The starting design is an antibody Fv that sits against a largely helical surface of its target, a carboxymuconolactone decarboxylase family protein from Actinomycetes. All structures and binding outcomes here come from a structure prediction model, and none is measured in an assay.

Target sequence: MGAVPLSKRDRSLATVSALLAMGNIDQLNFHLPFARDNGVTEQELIETITHLAFYTGWPKAMSAMTVAKNAFTTEEN

Starting design: VH: QVQLVQSGAEVKKPGASVKVSCKASGYTLTTPFVHWVRQAPGQGLEWMGYIIRNNGFTKYNEKFKGKATMTSDTSASTAYMELSSLRSDDTAVYYCARGFSSPTPLDYWGQGTTVTVSS VL: DIVMTQSPSTLSASVGDRVTITCKASQSIDDYLAWYQQKPGKAPKLLISDASTLQSGVPSRFSGSGSGTEFTLTISSLQPDDFATYFCQQGLTEDLTFGQGTKLEIK

Residues are numbered sequentially along each chain, not by an antibody scheme. Target Phe30, Pro33 and Phe34 form a hydrophobic patch, covered mainly by heavy-chain Phe33 and Pro103 and light-chain Tyr32. Beside it, heavy-chain Ile52, Asn55 and Phe57 gather around target Asn29. Light-chain Asp30 and Asp31 form salt bridges with target Arg11 and Lys8, respectively, while heavy-chain Arg53 and Arg98 pair with target Glu75. Each trial is compared with the parent sequence, the best design up to that point.

## Trial 1: heavy-chain Leu29Phe

Leu29, in CDR-H1, has no steady contact with the target. With phenylalanine in its place, predicted binding is essentially unchanged, and the substitution is not kept. The ring only grazes target Thr74 and Glu75, and heavy-chain Thr30 gains a backbone hydrogen bond to target Arg36. These additions seem too peripheral to matter.

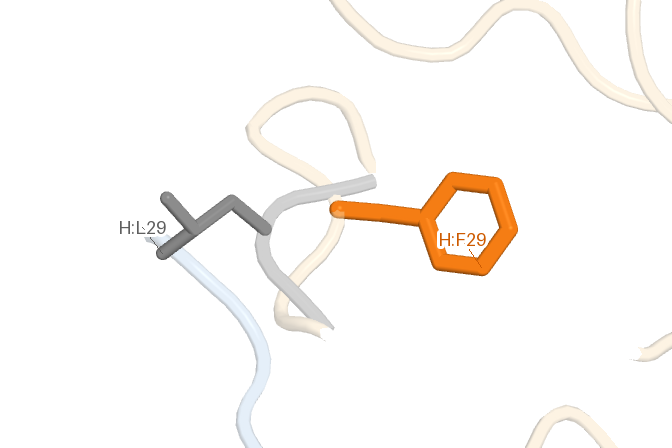
Heavy-chain Leu29Phe, with the old side chain in gray and the new in orange; target residues, blue in close-ups, are too distant to appear here. Here and below, any dashes link polar atoms that lie close in one sampled model; the text counts only contacts that most of the models share.

## Trial 2: heavy-chain Pro103Met

Pro103, in CDR-H3, rests on target Phe30, Pro33 and Phe34. The methionine variant scores above the parent sequence and replaces it. Met103 covers the same patch and adds a backbone hydrogen bond to target Asp37. Unlike proline, methionine has a backbone NH to donate and a flexible side chain, and either could help.

Elsewhere, light-chain Tyr32 settles against target Asn38, and heavy-chain Ala24 and Ser77 gain hydrogen bonds to target Asn77. Heavy-chain Tyr50 and Ser102 lose their packing against target Phe30 and Asp37, respectively.

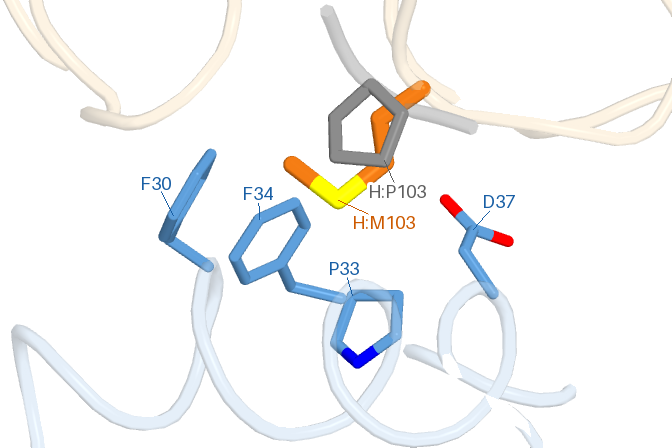
Heavy-chain Pro103Met with target Phe30, Pro33, Phe34 and Asp37.

## Trial 3: light-chain Tyr32Phe

Tyr32, in CDR-L1, lies against target Lys8, Phe34 and Asn38 and hydrogen-bonds to the last. Changing it to phenylalanine reduces predicted binding, so tyrosine stays. The new ring meets the same residues without the hydrogen bond, which suggests that the hydroxyl itself contributes.

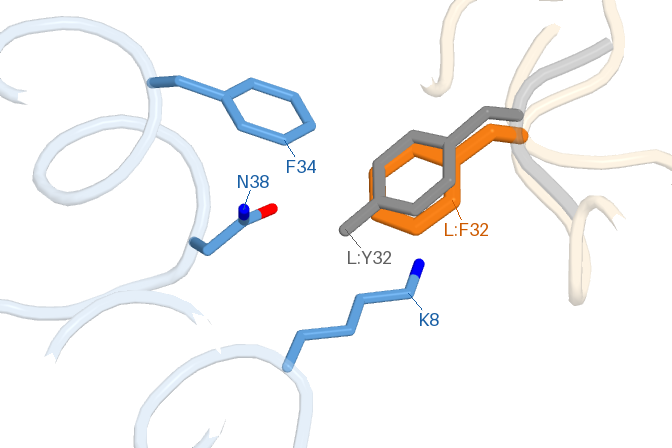
Light-chain Tyr32Phe with target Lys8, Phe34 and Asn38.

## Trial 4: light-chain Tyr32His

Histidine puts a smaller, more polar ring where Tyr32 meets target Lys8, Phe34 and Asn38. By the model, this variant is far less likely to bind, and it is dropped. It cannot be placed reliably on the target, so its contacts are unknown. Histidine may be too short to cover target Phe34 and still reach Asn38.

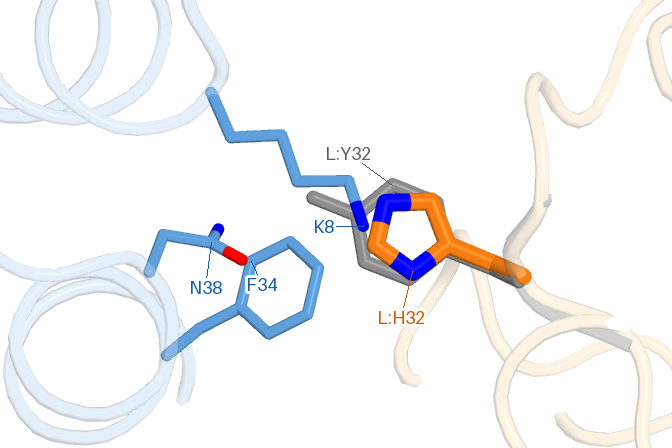
Light-chain Tyr32His laid onto the parent's pose, with target Lys8, Phe34 and Asn38.

## Trial 5: light-chain Leu92Asp

Leu92, in CDR-L3, brushes target Phe30 and Phe34. Aspartate here is predicted to destabilize the complex severely and is not kept. No dependable binding arrangement emerges. A plausible cause is the cost of stripping water from a carboxylate beside the target's aromatic rings.

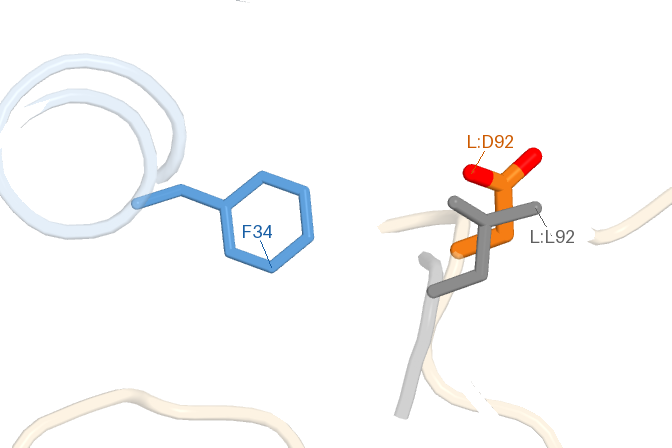
Light-chain Leu92Asp beside target Phe34.

## Trial 6: heavy-chain Ile52Gln

Glutamine replaces Ile52, a CDR-H2 residue that sits against target Asn29. The variant scores far below the parent sequence and is set aside, with its position on the target uncertain. Although that asparagine is polar, a compact, branched hydrophobic side chain may fit it, or support the loop, better than a flexible amide.

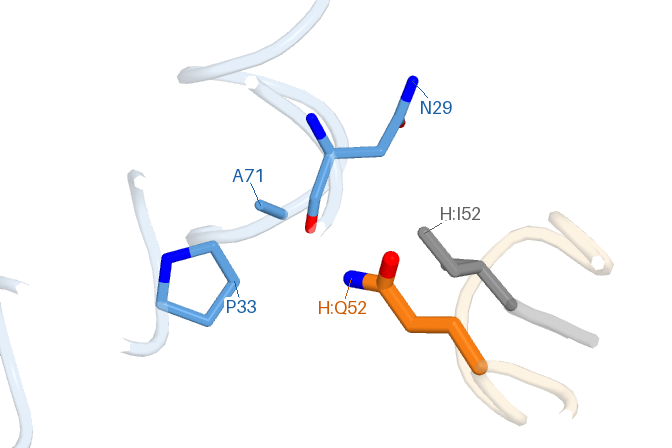
Heavy-chain Ile52Gln with target Asn29, Pro33 and Ala71.

## Trial 7: light-chain Thr93Trp

Thr93, in CDR-L3, makes only glancing contact with target Phe30. Substituting tryptophan is predicted to be very harmful, and threonine remains. The model cannot settle on a bound structure, perhaps because the large indole has no room at this edge of the patch.

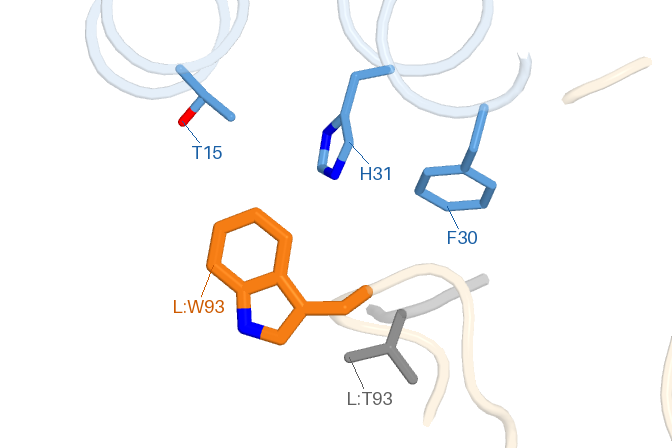
Light-chain Thr93Trp with target Thr15, Phe30 and His31.

## Trial 8: light-chain Glu94Arg

This substitution reverses the charge of Glu94, a CDR-L3 residue lying against target Phe30. Predicted binding is sharply reduced, and the parent sequence stands. The variant has no trustworthy placement. Glu94 has no salt bridge with the target to lose, so its contacts do not explain the drop; arginine's length or charge could be responsible.

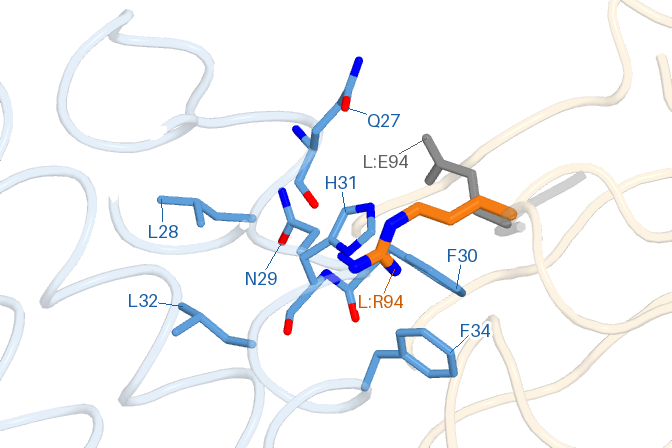
Light-chain Glu94Arg overlaid on the parent's pose, with target residues including Gln27, Asn29, Phe30 and Phe34.

## Trial 9: heavy-chain Thr30Arg

Thr30, in CDR-H1, lightly touches target Thr74. Arginine is predicted to be harmless but brings no clear gain and is not carried forward. Arg30 hydrogen-bonds to target Arg36 through its backbone, which needs no particular side chain. Heavy-chain Asn54 and Ser102 gain packing against target Asn70 and Asp37, respectively, while heavy-chain Ala24 loses its bond to target Asn77. These shifts may roughly cancel.

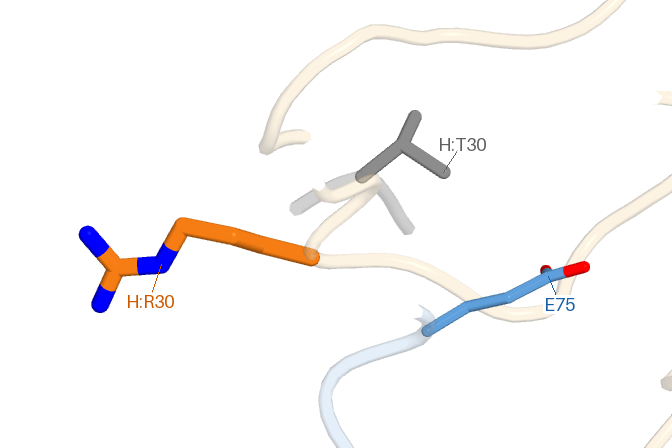
Heavy-chain Thr30Arg near target Glu75.

## Trial 10: light-chain Tyr32Asp

Aspartate puts a short acidic side chain where Tyr32 contacts target Lys8, Phe34 and Asn38. The design scores far below the parent sequence and is discarded. Its binding geometry is unresolved. Any attraction to target Lys8 apparently fails to make up for the missing ring and hydroxyl.

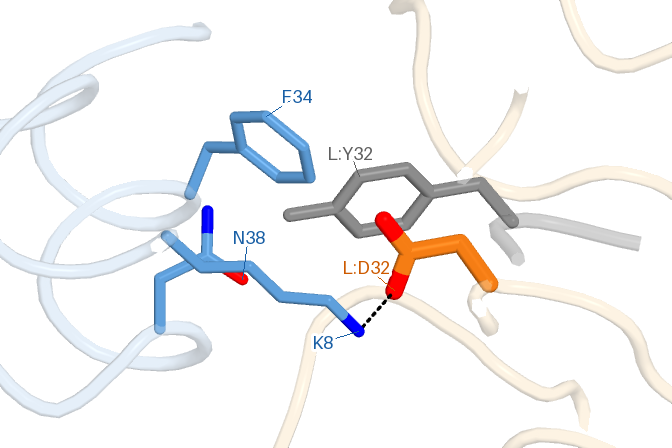
Light-chain Tyr32Asp with target Lys8, Phe34 and Asn38.

## Trial 11: heavy-chain Leu29Phe and Thr31Asn, light-chain Asp50Leu

In the current parent sequence, heavy-chain Leu29 shares a backbone-to-backbone hydrogen bond with target Glu75, and heavy-chain Thr31 grazes target Arg36. Light-chain Asp50, in CDR-L2, has no steady target contact. Together, the three substitutions are predicted to stabilize the complex, and all are carried forward.

The new residues make only faint contacts: heavy-chain Phe29 with target Thr74, Glu75 and Asn77, heavy-chain Asn31 with target Glu75, and light-chain Leu50 with target Lys8. Heavy-chain Thr28 now rests on target Glu76, while heavy-chain Ala24 loses its bond to target Asn77. These contacts do not clearly explain the gain, and no single substitution can be credited. Leu29Phe alone is neutral in trial 1, though on a different parent sequence.

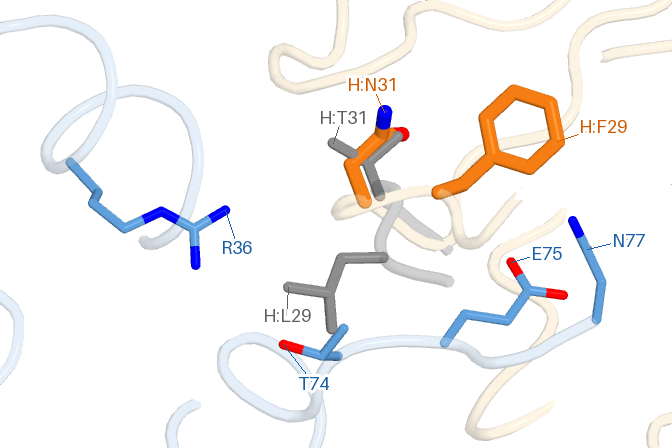
Heavy-chain Leu29Phe and Thr31Asn with target Arg36, Thr74, Glu75 and Asn77.

## Trial 12: heavy-chain Pro32Trp

Pro32, in CDR-H1, just reaches target Glu75. With tryptophan there, the model finds the design much less likely to bind, so proline is retained. No reliable complex is available to inspect. The proline may shape the loop next to heavy-chain Phe33, or tryptophan may simply be too bulky.

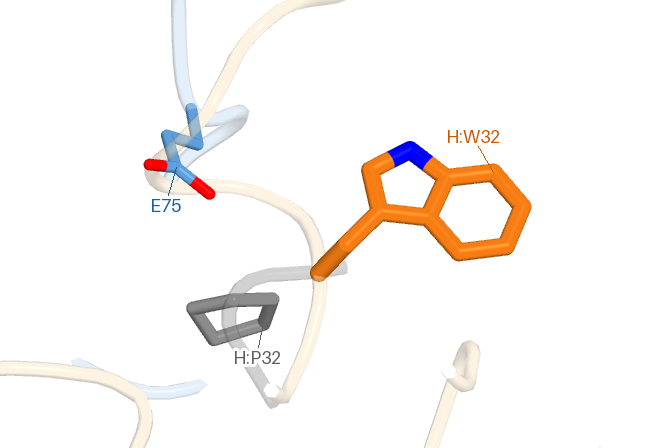
Heavy-chain Pro32Trp laid onto the parent's pose, near target Glu75.

## Trial 13: light-chain Asp31Tyr

Asp31, in CDR-L1, forms a salt bridge with target Lys8. Exchanging it for tyrosine greatly reduces predicted binding, and the substitution is dropped. The model cannot place this variant with confidence. Loss of the charge pair is the simplest explanation, though added bulk may contribute.

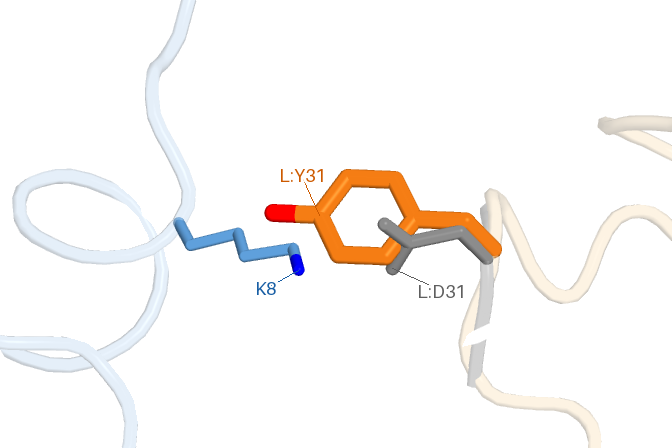
Light-chain Asp31Tyr overlaid on the parent's pose, with target Lys8.

## Trial 14: heavy-chain Met103Pro

This trial restores the original proline in place of Met103, which covers target Phe30, Pro33 and Phe34 and bonds through its backbone to Asp37. The reversion is predicted to be very harmful, and methionine stays. Proline keeps only the contact with target Phe30, and light-chain Tyr32 loses its packing against target Asn38. As in trial 2, methionine seems to help seat the surrounding interface, although its backbone and side-chain effects cannot be separated.

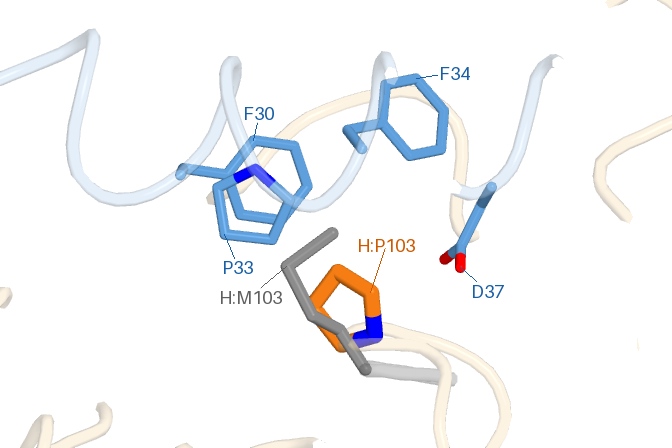
Heavy-chain Met103Pro with target Phe30, Pro33, Phe34 and Asp37.

## Trial 15: heavy-chain Ser101Lys

Ser101, in CDR-H3, makes slight contact with target Asp37. Lysine improves predicted binding and joins the parent sequence. It too only brushes that aspartate, with no salt bridge. Elsewhere, heavy-chain Met103, Thr104 and Thr28 gain packing against target Asp37, Phe30 and Glu75, respectively. The benefit may come from a small shift in how the loops sit, or from longer-range attraction to the target's acidic residues.

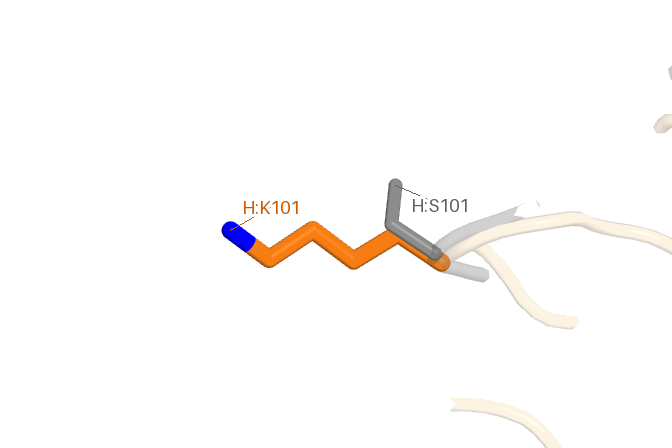
Heavy-chain Ser101Lys, with no target residue near enough to be drawn.

## The final design

The best design carries heavy-chain Leu29Phe, Thr31Asn, Ser101Lys and Pro103Met, plus light-chain Asp50Leu. It scores far above the starting design, although the model is only moderately confident in its interface.

Final sequence: VH: QVQLVQSGAEVKKPGASVKVSCKASGYTFTNPFVHWVRQAPGQGLEWMGYIIRNNGFTKYNEKFKGKATMTSDTSASTAYMELSSLRSDDTAVYYCARGFKSMTPLDYWGQGTTVTVSS VL: DIVMTQSPSTLSASVGDRVTITCKASQSIDDYLAWYQQKPGKAPKLLISLASTLQSGVPSRFSGSGSGTEFTLTISSLQPDDFATYFCQQGLTEDLTFGQGTKLEIK

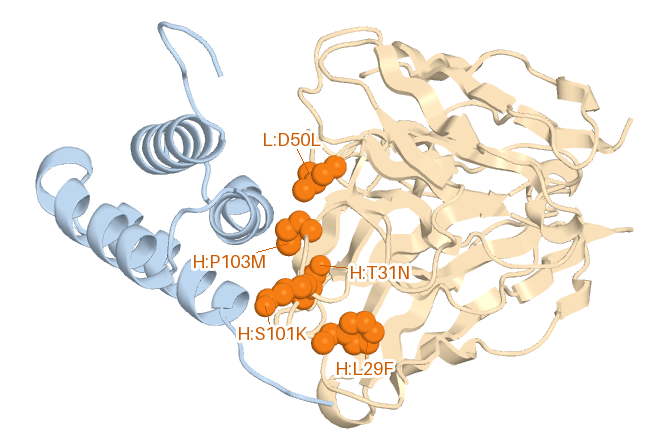
The whole final complex, with the target in pale blue, the binder in pale orange and side chains that differ from the start as orange spheres.

## What this target wants from a binder

The predictions favor covering target Phe30, Pro33 and Phe34 with nonpolar surface while hydrogen-bonding to nearby Asp37 and Asn38. Heavy-chain position 103 does both as methionine, with a flexible hydrophobic side chain and a free backbone NH. Light-chain position 32 does both as tyrosine, which scores above phenylalanine and far above histidine or aspartate.

Around this core, the model favors a branched hydrophobic residue at heavy-chain 52 against target Asn29, lysine over serine at heavy-chain 101 near target Asp37, and an acidic residue at light-chain 31 facing target Lys8. The salt bridge from light-chain Asp30 to target Arg11 and the packing of heavy-chain Phe33 and Phe57 persist, but no trial tests them.

The predictions argue against proline at heavy-chain 103, a negative charge at light-chain 92, arginine at light-chain 94, and tryptophan at light-chain 93 or heavy-chain 32. Heavy-chain 29 and 30 accept larger side chains in the model, but sparse contact alone does not mean that a position is free to change.